Client: The target is a carboxypeptidase regulatory-like domain-containing protein from Cytophagales, possibly just one domain of it.

Target sequence: MNTNPSVITGSVCTADKQPVAEARVYFVAGPVALPDITTLTDSAGKFSLSAPVDGTYQIGCTVDGFEPATASVAITKGENAQLEISLKR

Starting minibinder: QLKTLDDNEGWTSEVELSLKDDTYYIEVYFYEDKKYPYPVLIFEVPRKAKKVRSSDGTITIEEVDGELEVEVEFINSKGKTITLSGTIDLN

The predicted pose of the binder on its target:
């Protein structure tokens, strides 16, 4: 078992590519059970999540004033991954 | 080690603590009945600091008579603030 989890990094932006700070990013689904904890995007709209194992994860993002969004990302060979989420008002 | 009472269905939290170079390393595990023990929240708290904020949550600590009092707050996907608290022996 790899003792260093992989990192999913990414950004949350509007369709106009404006960063969205303080958006809640969380796991919706994944290859193992995951706790219901959110991380917040920073002032540049950036976030990170720790993925404990290889597999496909579904990532949710919610923030007041925008439609909820989900995106899919795969972790392979213990490598880090990047994910961009675009929100609609 | 501590366990908290909260409304996370099917989950129990457990905390592991270590001290290195005057910094507390605090790992919070949400107890799962599956095979992947991994920390979910990780805090590095200088011993003299009282509160540390991260993108995943906030931790507050206080040393009292050889124990470390700990409070962790985070927000779940429903926007609810969840608070975990307990006391960890420093021995």
């Amino acid at each position: 078992m790899n003792t260093n989890p992989s990192v999913i990094t990414g950004s949350v932006c509007t369709a106009d590519k404006q960063p969205v700070a303080e958006a809640r990013v969380y796991f919706v689904a994944g290859p193992v059970a995951l706790p219901d904890i959110t991380t917040l995007t920073d002032s540049a709209g950036k976030f990170s999540l720790s993925a404990p194992v290889d597999g496909t994860y579904q990532i949710g993002c919610t923030v007041d004033g925008f439609e909820p969004a989900t995106a899919s990302v795969a972790i392979t060979k213990g490598e880090n991954a990047q994910l961009e989420i675009s929100l609609k008002r | 080690q501590l366990k908290t009472l909260d409304d996370n269905e099917g989950w129990t939290s457990e905390v592991e603590l270590s001290l290195k170079d005057d910094t507390y390393y605090i790992e919070v595990y949400f107890y799962e009945d599956k095979k992947y023990p991994y920390p979910v929240l990780i805090f590095e708290v200088p011993r003299k600091a009282k509160k540390v904020r991260s993108s995943d949550g906030t931790i507050t600590i206080e040393e009292v008579d050889g124990e470390l009092e700990v409070e962790v707050e985070f927000i779940n996907s429903k926007g609810k603030t969840i608070t975990l608290s307990g006391t960890i022996d420093l021995n």

Where is the site?

Consultant: It centers on the target's Leu34 to Leu40, a loop running into a strand. Pro35 and Ile37 offer nonpolar surface, while Asp36, Thr38 and Thr39 offer hydrogen bonds. All structures and binding effects here are computed, not measured. Each mutant is compared with the parent, the best design so far.

Client: The binder's loop residue Phe30 rests against target Pro35 and Ile37. What does Phe30Val do?

Consultant: It is predicted to be neutral, so the parent stays. Valine only grazes Ile37, but binder Tyr36 now meets target Ala33, perhaps compensating.

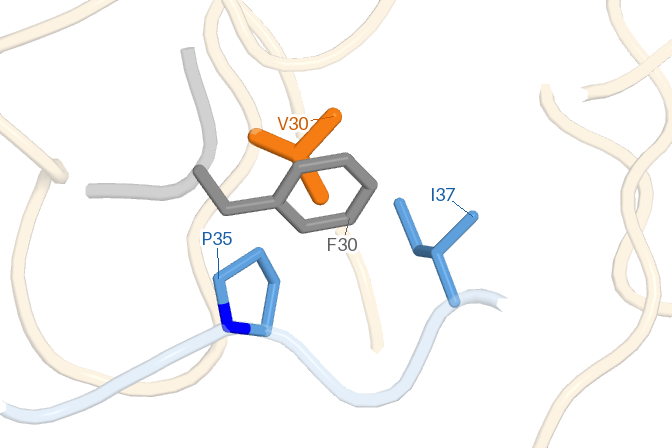
Phe30Val beside target Pro35 and Ile37, with the old side chain gray, the new one orange and target residues blue. Only one of the repeated predictions is pictured each time, with dashes for its possible hydrogen bonds; only those that persist from model to model count as bonds in the text.

Client: What about Phe30Lys with Phe74Met, whose original ring reaches from a strand to target Ile37?

Consultant: Predicted affinity is lower. Lys30 keeps only Pro35, while Met74 and now binder Trp11 touch Ile37. Losing both rings may weaken the packing.

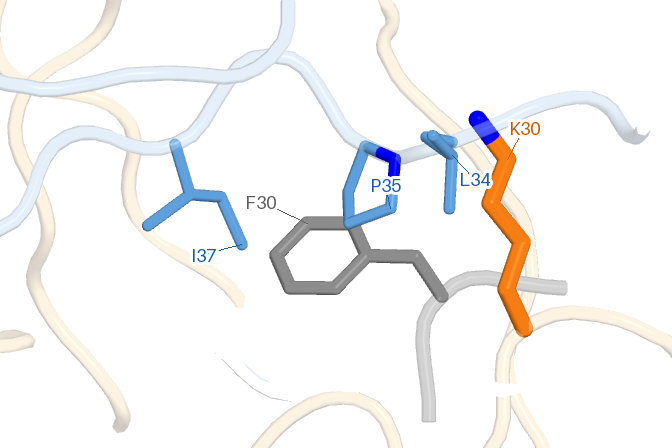
Phe30Lys near target Leu34, Pro35 and Ile37.

Client: And Phe74Val alone, replacing that ring on Ile37?

Consultant: Predicted binding is about the same. Valine still reaches Ile37, suggesting that a smaller nonpolar group suffices. The parent keeps Phe74.

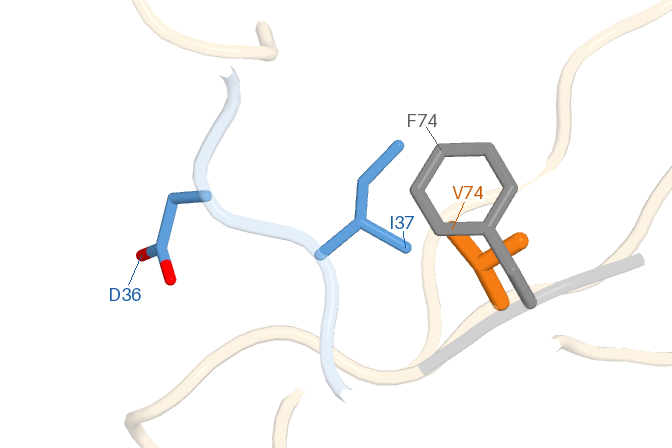
Phe74Val beside target Asp36 and Ile37.

Client: Consider Trp11Val, Tyr38Trp and Ser77Tyr. Strand residue Trp11 covers target Leu34 and Pro35. In the loops, Tyr38 meets target Pro52, and Ser77 touches target Tyr26 and hydrogen-bonds to Asp36.

Consultant: This mutant is predicted to bind far worse, with no reliable placement on the target. Tyrosine may crowd the serine's niche, but any of the edits could contribute.

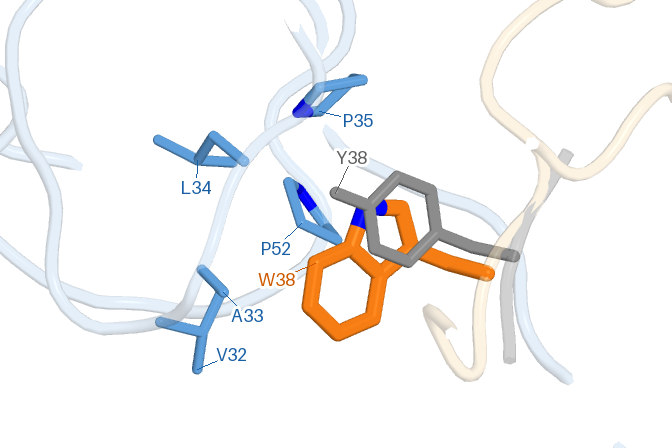
Tyr38Trp with target Ala33, Leu34, Pro35 and Pro52.

Client: What if Ser77Ala alone changes that partner of Asp36?

Consultant: It is expected to hurt greatly, and the complex becomes uncertain. Alanine removes only the hydroxyl, so its hydrogen bond to Asp36 is probably an anchor.

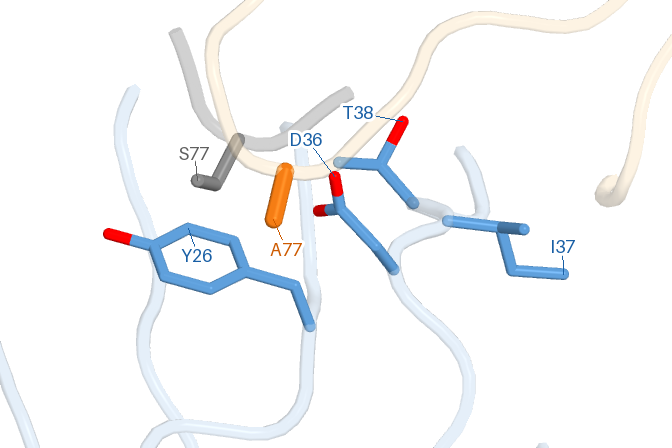
Ser77Ala near target Tyr26 and Asp36.

Client: How about Val52Phe with Asp56Asn? The binder's strand residue Val52 has no lasting target contact, and loop residue Asp56 hydrogen-bonds to target Thr39.

Consultant: Predicted affinity is far lower. No trustworthy arrangement emerges, and this pair alone cannot show which edit is responsible.

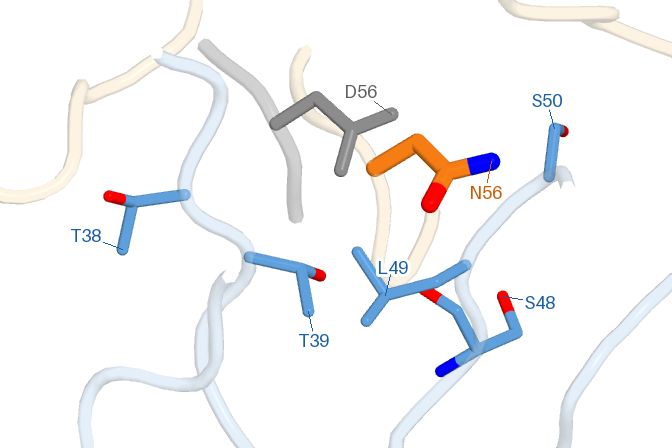
Asp56Asn near target Thr38, Thr39 and Ser50.

Client: Take Phe74Ser, Ile75Asn and Ser77Val. Between the binder's contacts with Ile37 and Asp36, strand residue Ile75 touches target Arg24 and pairs its backbone with Thr38.

Consultant: The combination is predicted to be strongly deleterious, leaving the binding mode unresolved. Losing the Ser77 hydroxyl might suffice, and two nonpolar side chains also disappear.

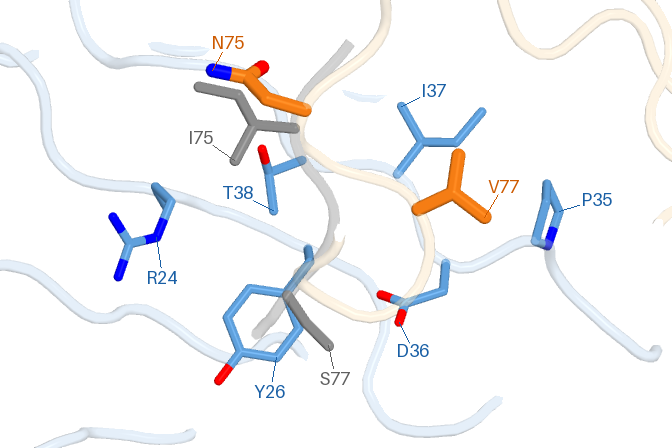
Ser77Val and Ile75Asn with target Arg24, Tyr26, Asp36 and Thr38.

Client: And Val40Tyr, Ser55Val and Phe74Arg? Strand residue Val40 touches target Pro35, loop residue Ser55 hydrogen-bonds to target Thr39 and Leu40, and Phe74 meets Ile37.

Consultant: This mutant is inferior by the score and lacks a dependable placement. Bulk near Pro35, a lost hydroxyl or charge beside Ile37 could each matter.

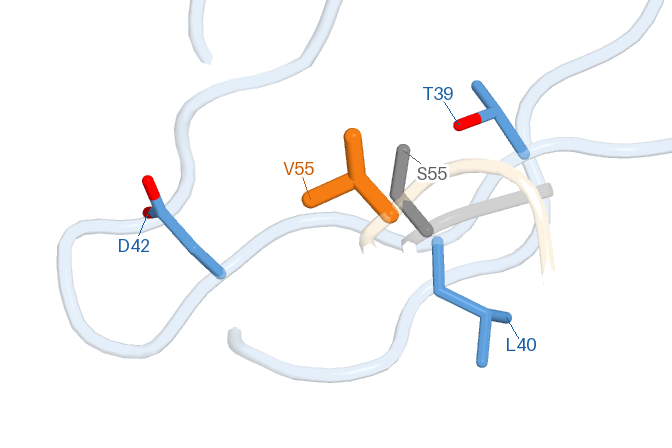
Ser55Val beside target Thr39, Leu40 and Asp42.

Client: What does Asp56Asn do by itself, at the Thr39 contact?

Consultant: It is predicted to be neutral and is not kept. The amide preserves the hydrogen bond, so the charge seems dispensable. That casts suspicion on Val52Phe in the earlier pair.

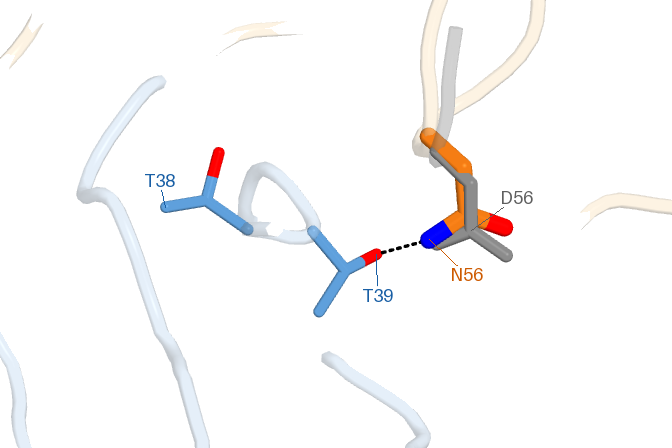
Asp56Asn beside target Thr38 and Thr39.

Client: Suppose Val52Phe and Phe74Met join Glu32Val, at a loop residue that just brushes target Ala33?

Consultant: Together they are expected to hurt badly, with no credible complex. Both mutants containing Phe52 fare poorly, perhaps because its bulk disturbs the binder's fold, though that edit is not isolated.

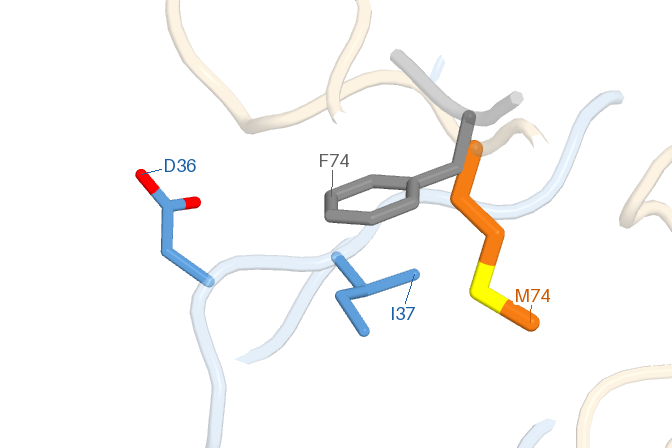
Phe74Met near target Asp36 and Ile37.

Client: What of Val40Phe with Leu41Ile? These binder strand neighbors lie against target Pro35 and Ile37, respectively.

Consultant: The pair is predicted to bind worse, and its position is uncertain. As with Val40Tyr, a ring may be too large, although isoleucine's different branching could also interfere.

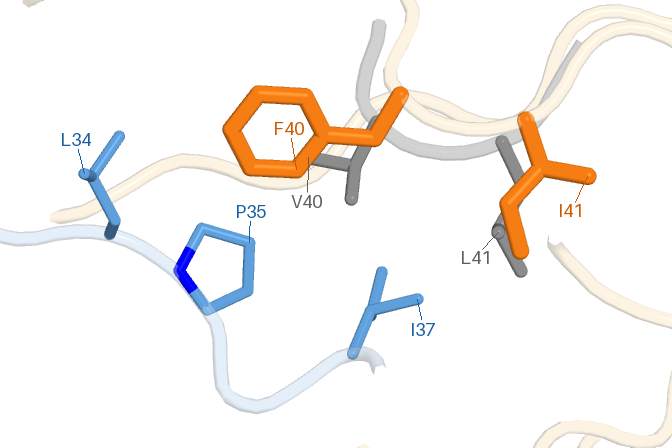
Val40Phe and Leu41Ile with target Leu34, Pro35 and Ile37.

Client: And Phe30Asp with Tyr38Phe, changing the rings on target Pro35 and Ile37, and on Pro52?

Consultant: Predicted affinity is higher, and this becomes the parent. Phe38 keeps Pro52 and adds target Thr3, Asn4 and Pro5. Asp30 only skims Pro35, which binder Trp11 loses. A less polar ring may suit the prolines, but neither edit earns separate credit.

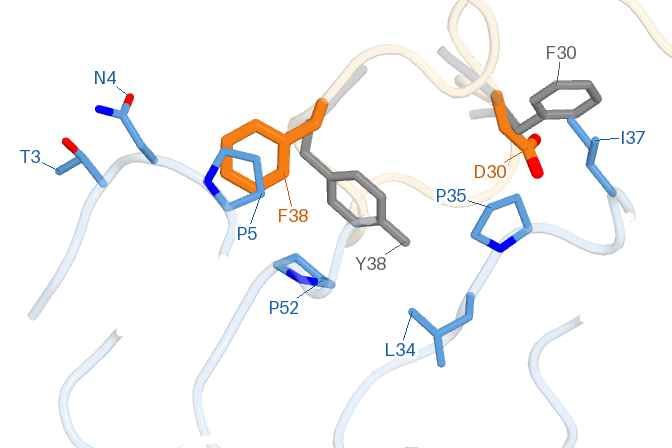
Tyr38Phe and Phe30Asp with target Thr3, Asn4, Pro5, Pro35 and Pro52.

Client: How do Lys34Asn, Tyr36Ile and Ile75Val fare? In this parent's loop, Lys34 makes no stable contact, while Tyr36 touches target Leu34, Pro35 and Pro52. Ile75 still meets Arg24 and Thr38.

Consultant: They are predicted to be beneficial, and all carry forward. Val75 preserves the Arg24 contact and backbone bonds to Thr38. Asn34 stays unengaged, Ile36 grazes target Ala33, and Phe38 loses Thr3 and Asn4. These contacts do not explain the gain.

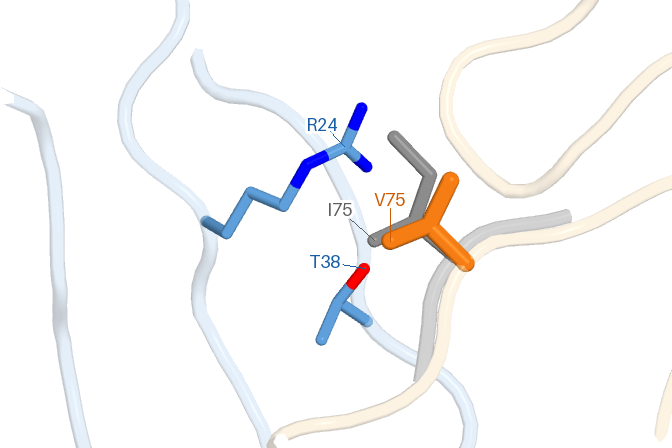
Ile75Val beside target Arg24 and Thr38.

Client: What about Ser55Asn, Val75Leu and Lys78Glu? Ser55 bonds to target Thr39 and Leu40, Val75 meets Arg24 and Thr38, and loop residue Lys78 has no regular target partner.

Consultant: This mutant is predicted to bind worse. Backbone pairing survives, but Asn55 loses the Thr39 bonds while leaning on Leu40. Leu75 leaves Arg24, which Glu78 scarcely reaches, and binder Trp11 loses a contact with Ile37. The Thr39 and Arg24 losses are plausible causes.

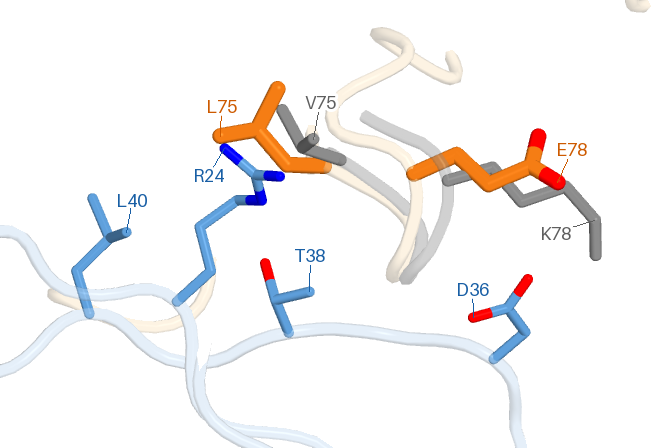
Val75Leu and Lys78Glu with target Arg24, Asp36, Thr38 and Leu40.

Client: And Arg53Tyr, in a strand, with Lys78Arg? Neither original residue consistently touches the target.

Consultant: Predicted affinity is much lower, with no convincing docking. The contacts offer no explanation, though the strand leading toward binder Ser55 may be sensitive to change.

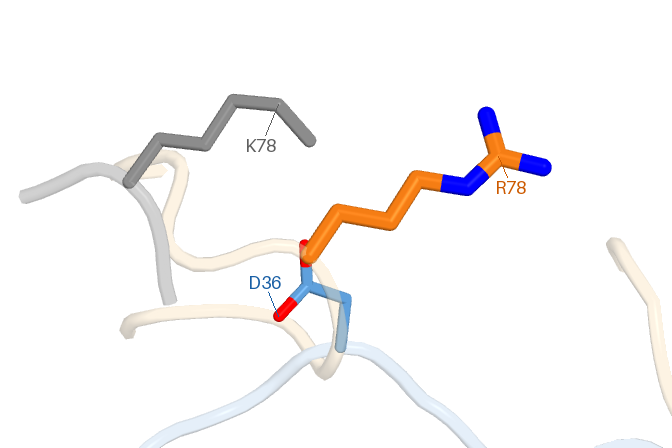
Lys78Arg with target Asp36.

Client: Binder Glu32 has no persistent contact in this parent. What does Glu32Ile do?

Consultant: It is expected to hurt, although isoleucine now lies against target Val32 and Pro52. Added contact may come at a cost to loop shape or solvation.

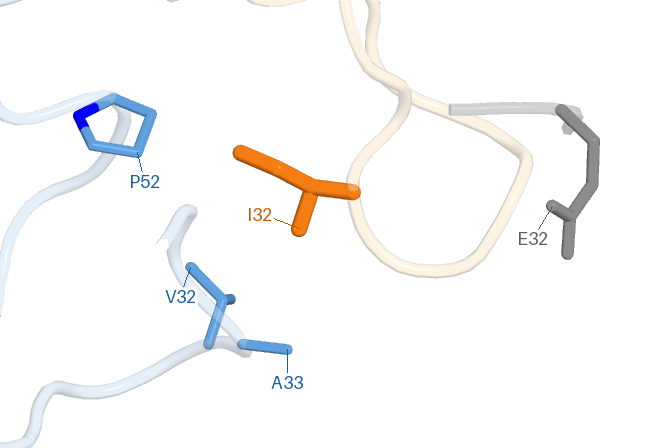
Glu32Ile near target Val32, Ala33 and Pro52.

Client: What about Asn8Glu, in a binder loop with no sustained target contact?

Consultant: It is superior by the score and is kept. Glu8 also stays off the target. Elsewhere, binder Tyr31 gains a hydrogen bond to the backbone of target Asp36, and Trp11 loses Ile37. The effect is presumably indirect, its cause unclear.

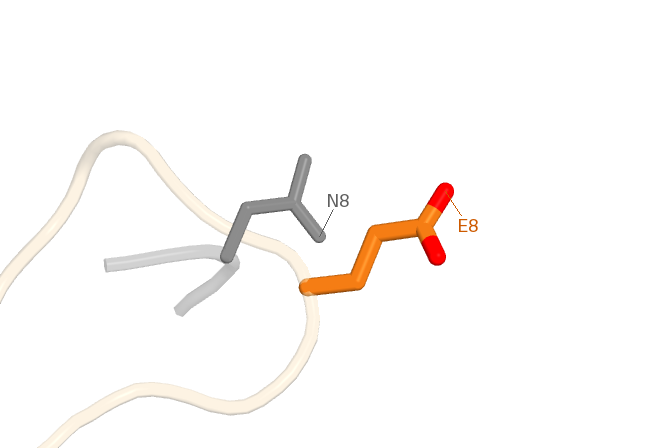
Asn8Glu, with no target residue near enough to draw.

Client: Which design is best overall?

Consultant: The one carrying Asn8Glu, Phe30Asp, Lys34Asn, Tyr36Ile, Tyr38Phe and Ile75Val. It is predicted to bind far better than the start, with a confidently modelled interface.

Final sequence: QLKTLDDEEGWTSEVELSLKDDTYYIEVYDYEDNKIPFPVLIFEVPRKAKKVRSSDGTITIEEVDGELEVEVEFVNSKGKTITLSGTIDLN

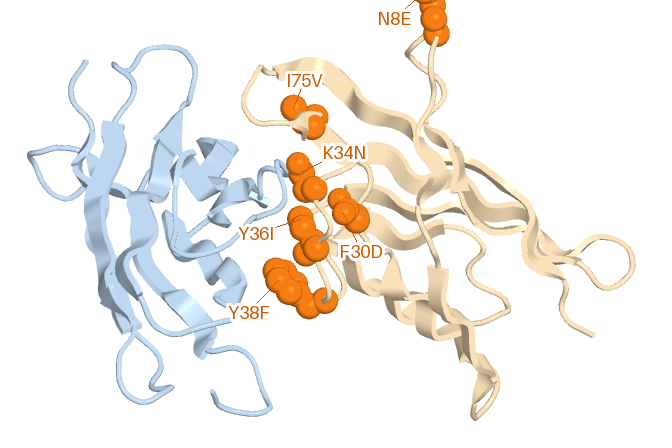
The final complex, with the target pale blue, the binder pale orange and side chains that differ from the start as orange spheres.

Client: What does this target want from a binder?

Consultant: The predictions favor hydrogen bonds along target Asp36 to Leu40. The clearest need is the binder's small Ser77 hydroxyl at Asp36. They also favor serine at binder position 55 for Thr39, aspartate or asparagine at 56, and valine or isoleucine at 75, touching Arg24 while its backbone pairs with Thr38.

Around target Pro35 and Ile37, they favor nonpolar cover from binder Ile36, Val40, Leu41 and phenylalanine or valine at 74. Binder Tyr31 adds packing and a hydrogen bond, and Phe38 covers target Pro52. A ring at binder position 30 appears unnecessary.

They disfavor removing the Ser77 hydroxyl or placing isoleucine at binder position 32. Aromatic residues at binder positions 40, 52 and 53 also look risky, though that evidence comes only from combined edits.